The binder covered a patch of inorganic diphosphatase made of one face of a helix and the loops beside it. The patch was rich in acidic side chains, with a few lysines and some nonpolar surface among them. The binder was a nanobody of 112 residues.

Target sequence: MEIATGEPFNPIKQDTKNGKLREYGWGEMMFNYGAMPQTWEDPSHTTEGTGCIGDNDPIDVVEIGTKQWRTGSVVQVKILGVLALIDDNETDWKVICINVEDHYAPMINDVADIEAHMPGCITAIHDWLRDYKLPQVNKYGYEGKCMGRDFAEATVAETHEFWKLLIEQRGGQATV

Starting nanobody: EVQLVESGGGLVQAGGSLRLSCVASGIDISNHGLAWYRQPPGNERDWVATIRPDSTTYADSVKGRFTVSRDNAKNTLYLQMNSLEPEDTATYYCWDFNTEIWGQGTLVTVSS

Co-folded model of the target and the binder:
Amino acid sequence: MEIATGEPFNPIKQDTKNGKLREYGWGEMMFNYGAMPQTWEDPSHTTEGTGCIGDNDPIDVVEIGTKQWRTGSVVQVKILGVLALIDDNETDWKVICINVEDHYAPMINDVADIEAHMPGCITAIHDWLRDYKLPQVNKYGYEGKCMGRDFAEATVAETHEFWKLLIEQRGGQATV
Amino acid sequence: EVQLVESGGGLVQAGGSLRLSCVASGIDISNHGLAWYRQPPGNERDWVATIRPDSTTYADSVKGRFTVSRDNAKNTLYLQMNSLEPEDTATYYCWDFNTEIWGQGTLVTVSS
């Protein structure tokens, strides 16, 4: 299980490339990057929307609240949506969430609320994840749509079930 | 118009069985991820089971009693519910991952 903290901080980027993320938003957007504990993207299963197997990692999360966290932080979040990134021909779920203590948290419960209160936020995340390995350009399942809260919650529940089966197999075989 | 329509709900005694159906129209669901949810009276909607082309997963509360399946020729998702308990009383909904569409629900009441 991997835990990572907020990495991308994009609102003050070099704009000479005409790819400035703030171009799509109404102000500075900050996001944190981490992993959801007790989840597993099982490489023996294929996601129909991507046509790809899981990447053998926990689900990654993008937390869109206004505070930056330190490396190793554990934060309680509200699940909002999910992007189905295809990275190295593997499904790499990116769950969009918000810290439950964030000032926007009471007003944001689904993807539509993100667009209403933080216009350009999803586009910024989408474009960053597509391009951060340039010259390699990542792709998306579901035509690049950020799927909603119900989709995201079901994806997390399913990957948690995969994680439980993984742990049971190791426990049954090795008692460890 | 894309629709999911559940049926097969009703009143059943504890220990009994029911089979729910969810028929899709306006879209081919044969390659979709699909799920069953249930909403007990006065409570939030709870996940029950997911079926994808290569996998099925179940909530702990229904494992061993419920079986999800599909019939692609009929564009239909099924939930076979055995050994029903009063706690299974709920409105059952089907859900399609690809379109993010809910069905209207079918009520299951399990009497003691």
């Amino acid at each position: 299980m991997e835990i990572a903290t907020g990495e991308p901080f994009n609102p003050i980027k070099q704009d000479t490339k005409n790819g400035k993320l703030r171009e799509y938003g109404w102000g500075e957007m900050m996001f944190n990057y981490g992993a959801m504990p007790q989840t597993w993207e099982d490489p023996s299963h294929t996601t129909e929307g991507t046509g790809c197997i899981g990447d053998n990692d926990p689900i990654d999360v993008v937390e869109i609240g206004t505070k930056q966290w330190r490396t190793g932080s554990v934060v309680q979040v509200k699940i909002l949506g999910v992007l189905a990134l295809i990275d190295d021909n593997e499904t790499d779920w990116k769950v969009i969430c918000i810290n439950v203590e964030d000032h926007y948290a009471p007003m944001i419960n689904d993807v539509a609320d993100i667009e209403a209160h933080m216009p350009g936020c999803i586009t910024a995340i989408h474009d960053w994840l597509r391009d951060y390995k340039l010259p390699q350009v990542n792709k998306y399942g579901y035509e690049g749509k950020c799927m909603g809260r119900d989709f995201a919650e079901a994806t997390v529940a399913e990957t948690h079930e995969f994680w439980k089966l993984l742990i049971e197999q190791r426990g049954g075989q090795a008692t460890v | 118009e894309v629709q999911l329509v559940e049926s097969g709900g009703g009143l059943v005694q504890a220990g009994g069985s029911l089979r729910l159906s969810c028929v899709a129209s306006g879209i081919d669901i044969s390659n979709h991820g699909l799920a069953w949810y249930r909403q007990p009276p006065g409570n939030e909607r709870d996940w029950v089971a997911t079926i994808r082309p290569d996998s099925t997963t179940y909530a702990d509360s229904v494992k061993g009693r419920f079986t999800v399946s599909r019939d692609n020729a009929k564009n239909t998702l099924y939930l076979q519910m055995n050994s029903l308990e009063p706690e299974d009383t709920a409105t059952y909904y089907c859900w399609d991952f690809n379109t993010e569409i809910w069905g209207q629900g079918t009520l299951v009441t399990v009497s003691s």

Residues were numbered sequentially along each chain, not by an antibody scheme. All structures and binding outcomes here were computed predictions rather than experimental measurements. A script chose the swaps, always in the binder, and applied them to the best design so far, called the template.

Trial 1 combined H32N in CDR1 with D54L and T57Y in CDR2. His32 had grazed target Glu48, Asp54 had hydrogen-bonded to the backbone of target Thr46, and Thr57 had rested on target Glu158 and Glu161. As modeled, the trio appeared to impair binding severely, and no reliable pose emerged. Leucine cannot make aspartate's hydrogen bond and tyrosine may have crowded the helix, but the effects could not be separated.

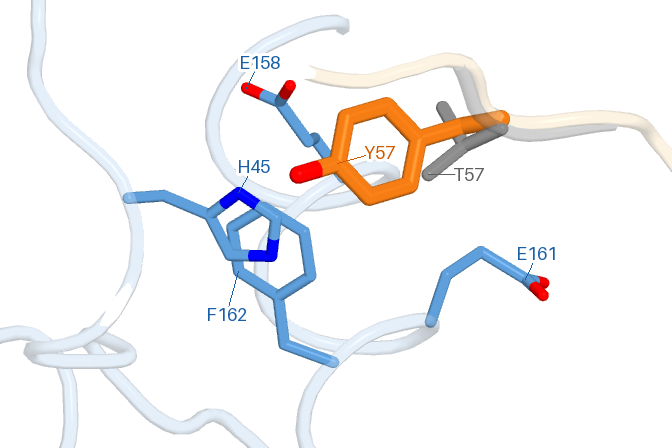
T57Y overlaid on the template's pose near His45, Glu158, Glu161 and Phe162, with the old side chain gray, the new one orange and target residues blue. In every panel, a dashed line is a polar contact in that particular model; the text goes by what most predictions agree on, which may be fewer bonds.

Trial 2 paired D54Y with Y58F in CDR2, replacing the partner of the target's Thr46 backbone and a tyrosine that brushed target Glu161. Following these swaps, the complex showed much poorer predicted binding, with no trustworthy placement. Tyr58 lost only a hydroxyl, so the bulky ring at 54 seemed the likelier cause.

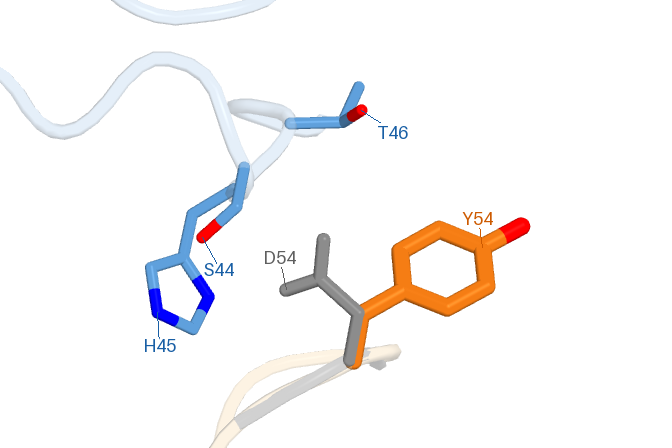
D54Y overlaid on the template's pose, beside target Ser44, His45 and Thr46.

Trial 3 made the single swap T50R, at a CDR2 threonine that scarcely reached target Glu158. Binding was expected to decrease relative to the template, and the pose became uncertain. Arginine might seem suited to a nearby glutamate, but binder Arg52 already paired with that residue, and a second large cation may have been hard to accommodate.

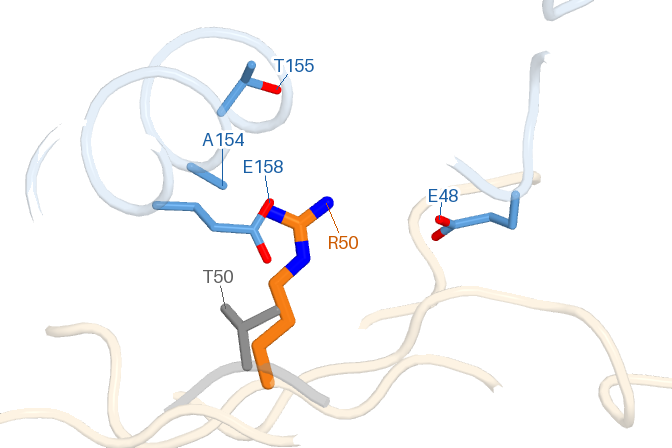
T50R with target Glu48, Ala154, Thr155 and Glu158.

Trial 4 brought together N31F, Y58A and W95G. Asn31 in CDR1 and Tyr58 had lightly touched target Glu48 and Glu161, respectively, while Trp95 in CDR3 had lain against target Asp150 and Phe151. The predicted effect on binding was strongly negative, leaving no dependable pose. Removing the whole indole probably cost packing, though the other swaps may have contributed.

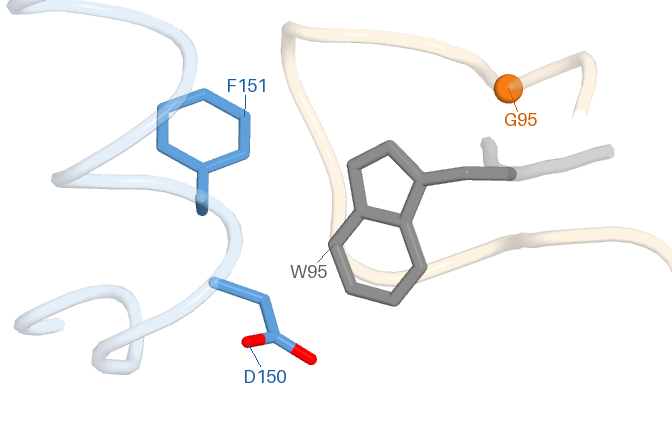
W95G with target Asp150 and Phe151.

Trial 5 joined S55L with E100L. Ser55 in CDR2 had skimmed target His45 and Glu158. Glu100 in CDR3 had formed a salt bridge with target Lys145, packed against Met147 and hydrogen-bonded to the Gly148 backbone. In the model, the pair appeared to weaken binding greatly, and the binder had no settled position. Leucine could supply neither of the glutamate's polar interactions, a plausible part of the loss.

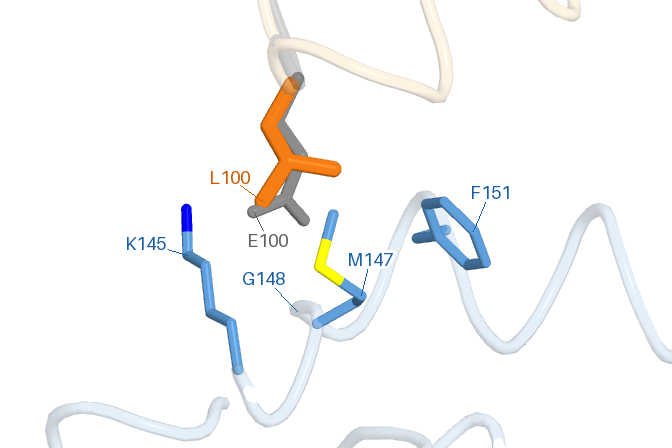
E100L overlaid on the template's pose, near target Lys145, Met147, Gly148 and Phe151.

Trial 6 introduced D54N and W95Y, altering the hydrogen bond partner of target Thr46 and the ring lying on target Asp150 and Phe151. Afterward, the complex showed sharply impaired computed binding and no credible pose. Both swaps looked conservative, yet one removed a charge and the other shrank an aromatic surface, and either could have mattered.

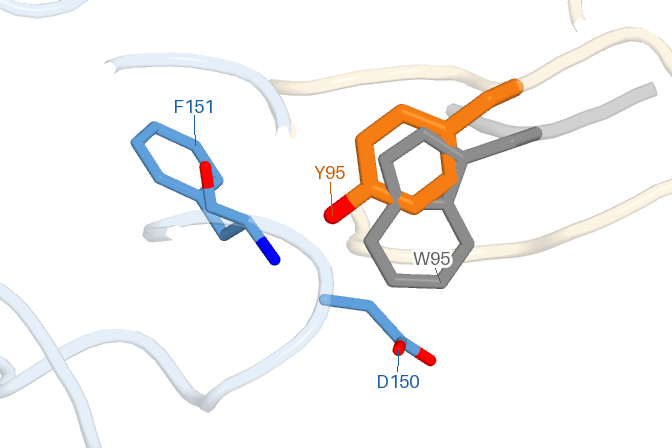
W95Y with target Asp150 and Phe151.

Trial 7 combined P53V, F97Y and N98T. Pro53 in CDR2 had grazed target Glu48. In CDR3, Phe97 had nestled against target Phe151 and Ala154, and Asn98 had brushed target Glu48 and Tyr142. Binding was expected to fall far below the template's, and the variant could not be placed reliably. A hydroxyl on that nonpolar patch, or a loop loosened by losing proline, might have been responsible.

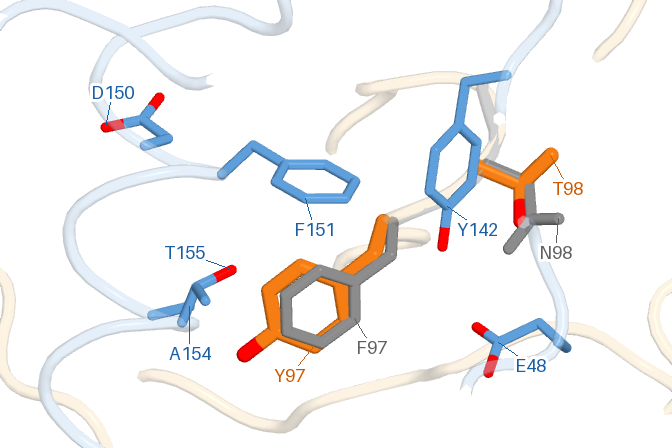
F97Y and N98T overlaid on the template's pose, near target Glu48, Tyr142, Phe151 and Ala154.

Trial 8 tested F97E alone, replacing the ring that sat on target Phe151 and Ala154. Its computed effect on binding was heavily negative, with no convincing pose. The swap traded nonpolar packing for a negative charge near an acidic surface, suggesting that this spot preferred a hydrophobic partner.

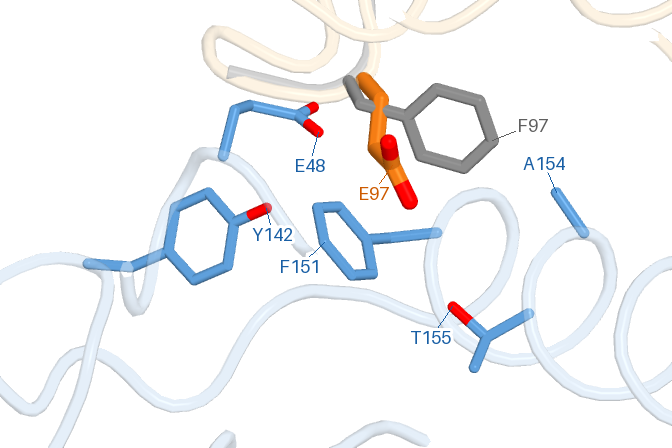
F97E overlaid on the template's pose, near target Glu48, Tyr142, Phe151 and Ala154.

Trial 9 made H32R, D54E and N98K. His32 and Asn98 had both lightly touched target Glu48, Asn98 had also brushed target Tyr142, and Asp54 had bonded to the target's Thr46 backbone. As modeled, the set appeared to enhance binding, and it became the template. Lys98 now packed against Tyr142, Arg32 still only grazed Glu48, and Glu54 lost the hydrogen bond, merely skimming target His45 and Thr46. The new packing and added positive charge near an acidic patch may have helped, though no swap could be credited individually.

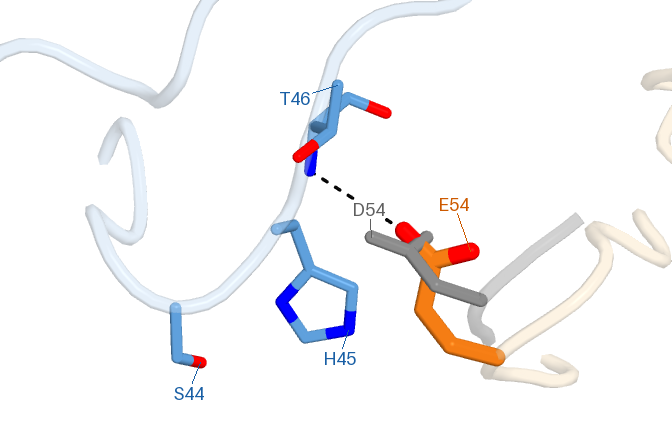
D54E with target Ser44, His45 and Thr46.

Trial 10 combined G33R, T57Q and K98Y. The backbone of Gly33 in CDR1 had hydrogen-bonded to target Glu48, Thr57 had rested on target Glu161, and Lys98 on target Tyr142. Following these swaps, the complex showed far weaker predicted binding and no secure pose. Arginine may not have fit where glycine approached the target so closely, although two other contacts were altered too.

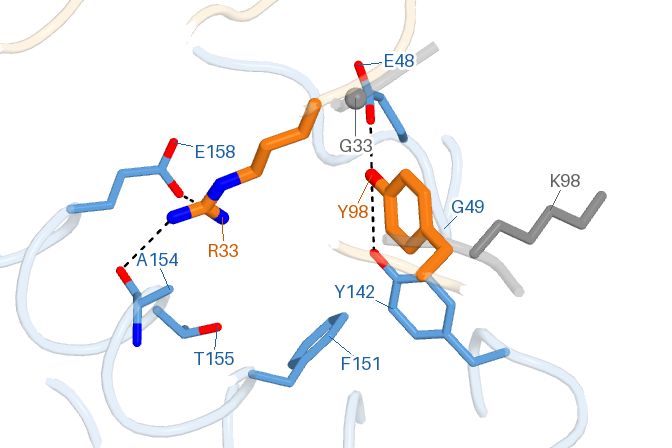
K98Y and G33R with target Glu48, Tyr142, Phe151 and Glu158.

Trial 11 paired E54D with T57V. Glu54 had been just within reach of target His45 and Thr46, and Thr57 had leaned on target Glu161. Binding was expected to increase relative to the template, so both swaps were carried forward. The restored Asp54 hydrogen-bonded to His45, and Val57 packed against target Glu158 as well as Glu161. The shorter acid may have fit the loop better, while valine, shaped like threonine but nonpolar, may have suited the glutamates' carbon stems.

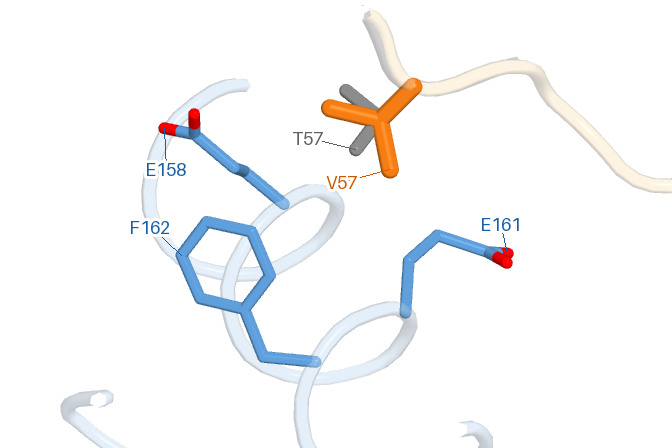
T57V with target Glu158, Glu161 and Phe162.

Trial 12 made T50M alone, at the threonine that lay at the fringe of target Glu158. The predicted effect on binding was positive, and this variant became the template. Met50 packed against target Ala154 and Glu158. Elsewhere, binder Trp47 gained packing on target Glu161, and Asp54 packed on target His45 and regained its bond to the Thr46 backbone. Binder Tyr37 lost a hydrogen bond to the target's Asp150 backbone, and Val57 lost its packing on Glu158. A flexible, uncharged chain probably filled space that threonine left open and that charged arginine suited poorly.

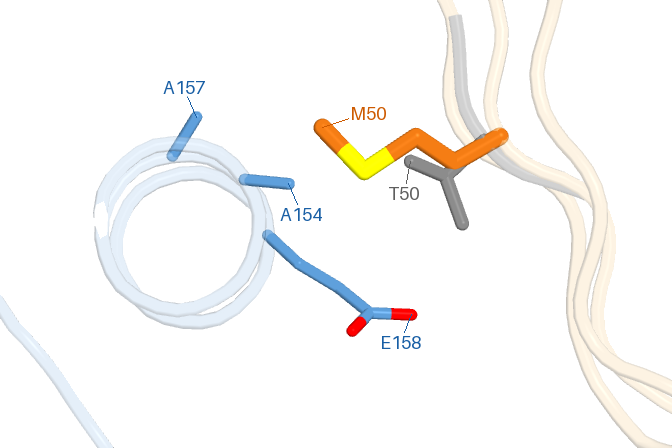
T50M with target Ala154, Ala157 and Glu158.

Trial 13 combined W95Y and E100Y. Trp95 had covered target Asp150 and Phe151, while Glu100 had engaged target Lys145, Met147, Gly148 and Phe151. The modeled pair appeared to impair binding badly and gave no reliable pose. As with leucine earlier, position 100 could no longer form its salt bridge, but the smaller ring at 95 might also have contributed.

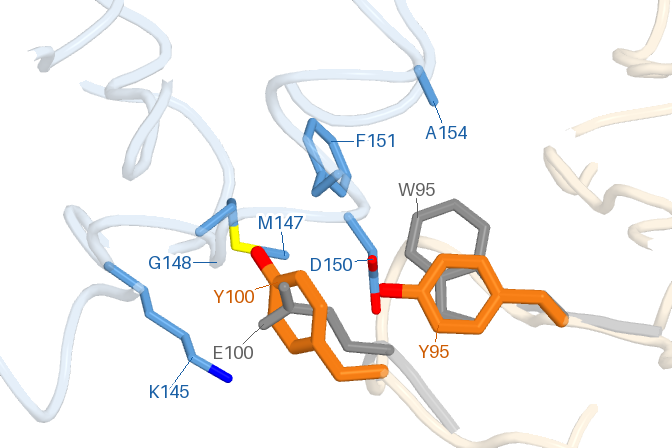
E100Y and W95Y overlaid on the template's pose, near target Lys145, Met147, Asp150 and Phe151.

Trial 14 tested G33V alone, at the glycine whose backbone bonded to target Glu48. Following the swap, the complex showed greatly reduced computed binding, and its arrangement was uncertain. Valine retains the backbone group, so the likely problem was crowding or a changed backbone shape, which would also fit the earlier arginine result.

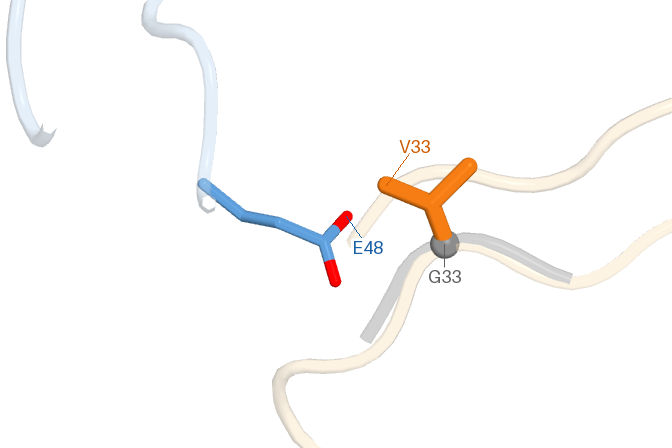
G33V overlaid on the template's pose, beside target Glu48.

Trial 15 made three CDR2 swaps, R52P, D54S and Y58R. Arg52 had formed salt bridges with target Glu48 and Glu158, Asp54 had held target His45 and Thr46, and Tyr58 had grazed target Glu161. Binding was expected to drop far below the template's, with no dependable placement. Proline removed both salt bridges and may have distorted the loop, though its share of the loss was unknown.

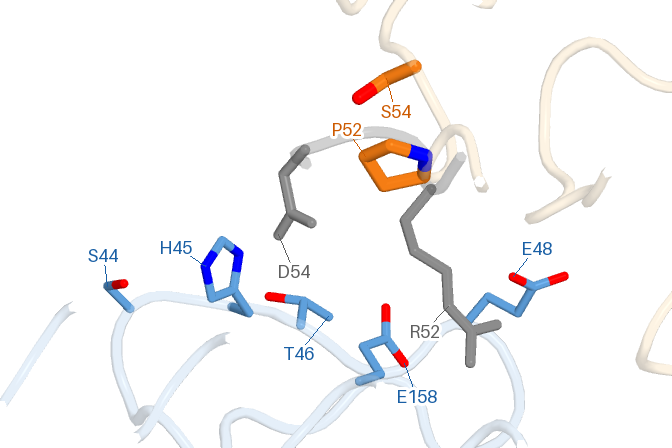
D54S and R52P overlaid on the template's pose, near target His45, Thr46, Glu48 and Glu158.

Trial 16 tested R52Y alone, at the arginine that bridged target Glu48 and Glu158 and packed on the latter. The modeled effect on binding was strongly negative, and no trustworthy pose remained. Tyrosine offered bulk and a hydroxyl, but presumably could not replace a positive charge between two acids.

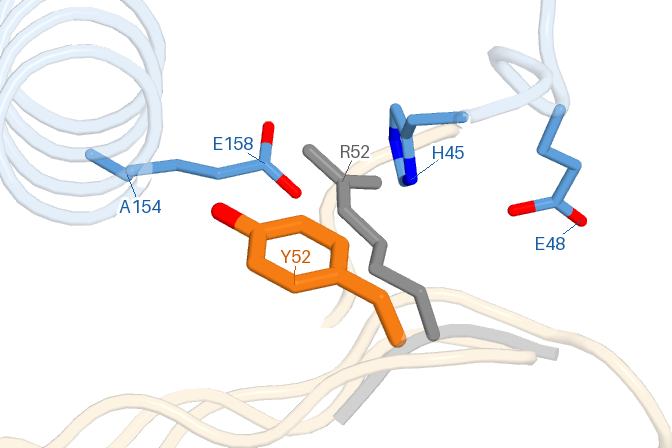
R52Y with target His45, Glu48, Ala154 and Glu158.

Trial 17 tested R52N, again replacing the partner of target Glu48 and Glu158. In the model it appeared to impair binding severely, leaving the pose unresolved. Asparagine can donate hydrogen bonds but is short and neutral, so this site probably needed arginine's charge and reach.

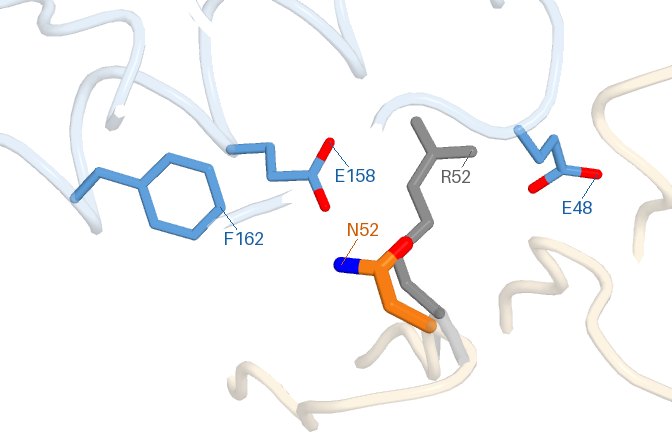
R52N overlaid on the template's pose, near target Glu48, Glu158 and Phe162.

Trial 18 made D54Y alone. Asp54 had packed on target His45 and hydrogen-bonded to both it and the Thr46 backbone. Following the swap, the complex showed much weaker predicted binding and no credible pose. A large neutral ring likely fit this loop poorly, so it could by itself have accounted for the loss in trial 2.

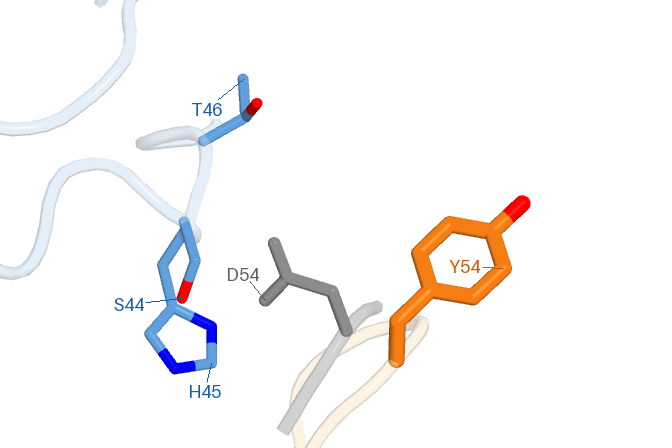
D54Y overlaid on the template's pose, beside target Ser44, His45 and Thr46.

The best design overall came from trial 12 and carried H32R, T50M, T57V and N98K, with Asp54 restored. Its predicted binding was far better than the starting nanobody's, and its interface was modeled with confidence.

Final nanobody: EVQLVESGGGLVQAGGSLRLSCVASGIDISNRGLAWYRQPPGNERDWVAMIRPDSTVYADSVKGRFTVSRDNAKNTLYLQMNSLEPEDTATYYCWDFKTEIWGQGTLVTVSS

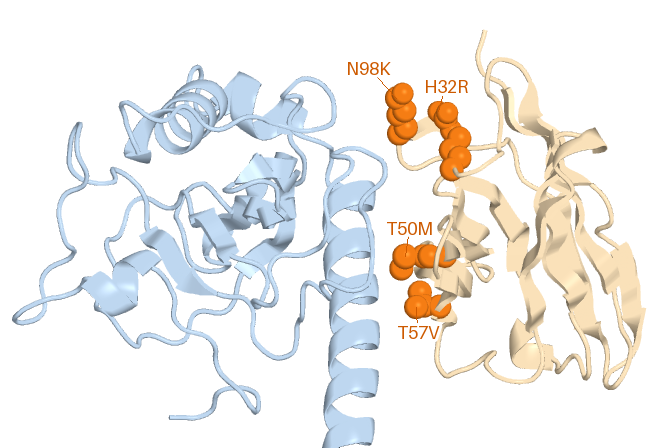
The whole final complex, with the target pale blue, the binder pale orange and side chains that differ from the start as orange spheres.

The predictions favored a binder with arginine at 52 between target Glu48 and Glu158, glycine at 33 against Glu48, and a short acid at 54 for target His45 and Thr46. Along the target helix they favored nonpolar side chains: methionine at 50 on Ala154 and Glu158, and phenylalanine at 97 on Phe151 and Ala154. Support for Val57, Arg32 and Lys98, and for keeping Trp95 on target Phe151 and Glu100 at target Lys145, came only from combined swaps. In the framework, Trp47 and Trp102 lay against the helix, and Asp60 and Lys63 paired with target Lys164 and Glu161, respectively, though none was varied. The predictions argued against a neutral residue at 52, added bulk at 33, an aromatic ring at 54, and arginine at 50 or glutamate at 97, where the target offered nonpolar surface.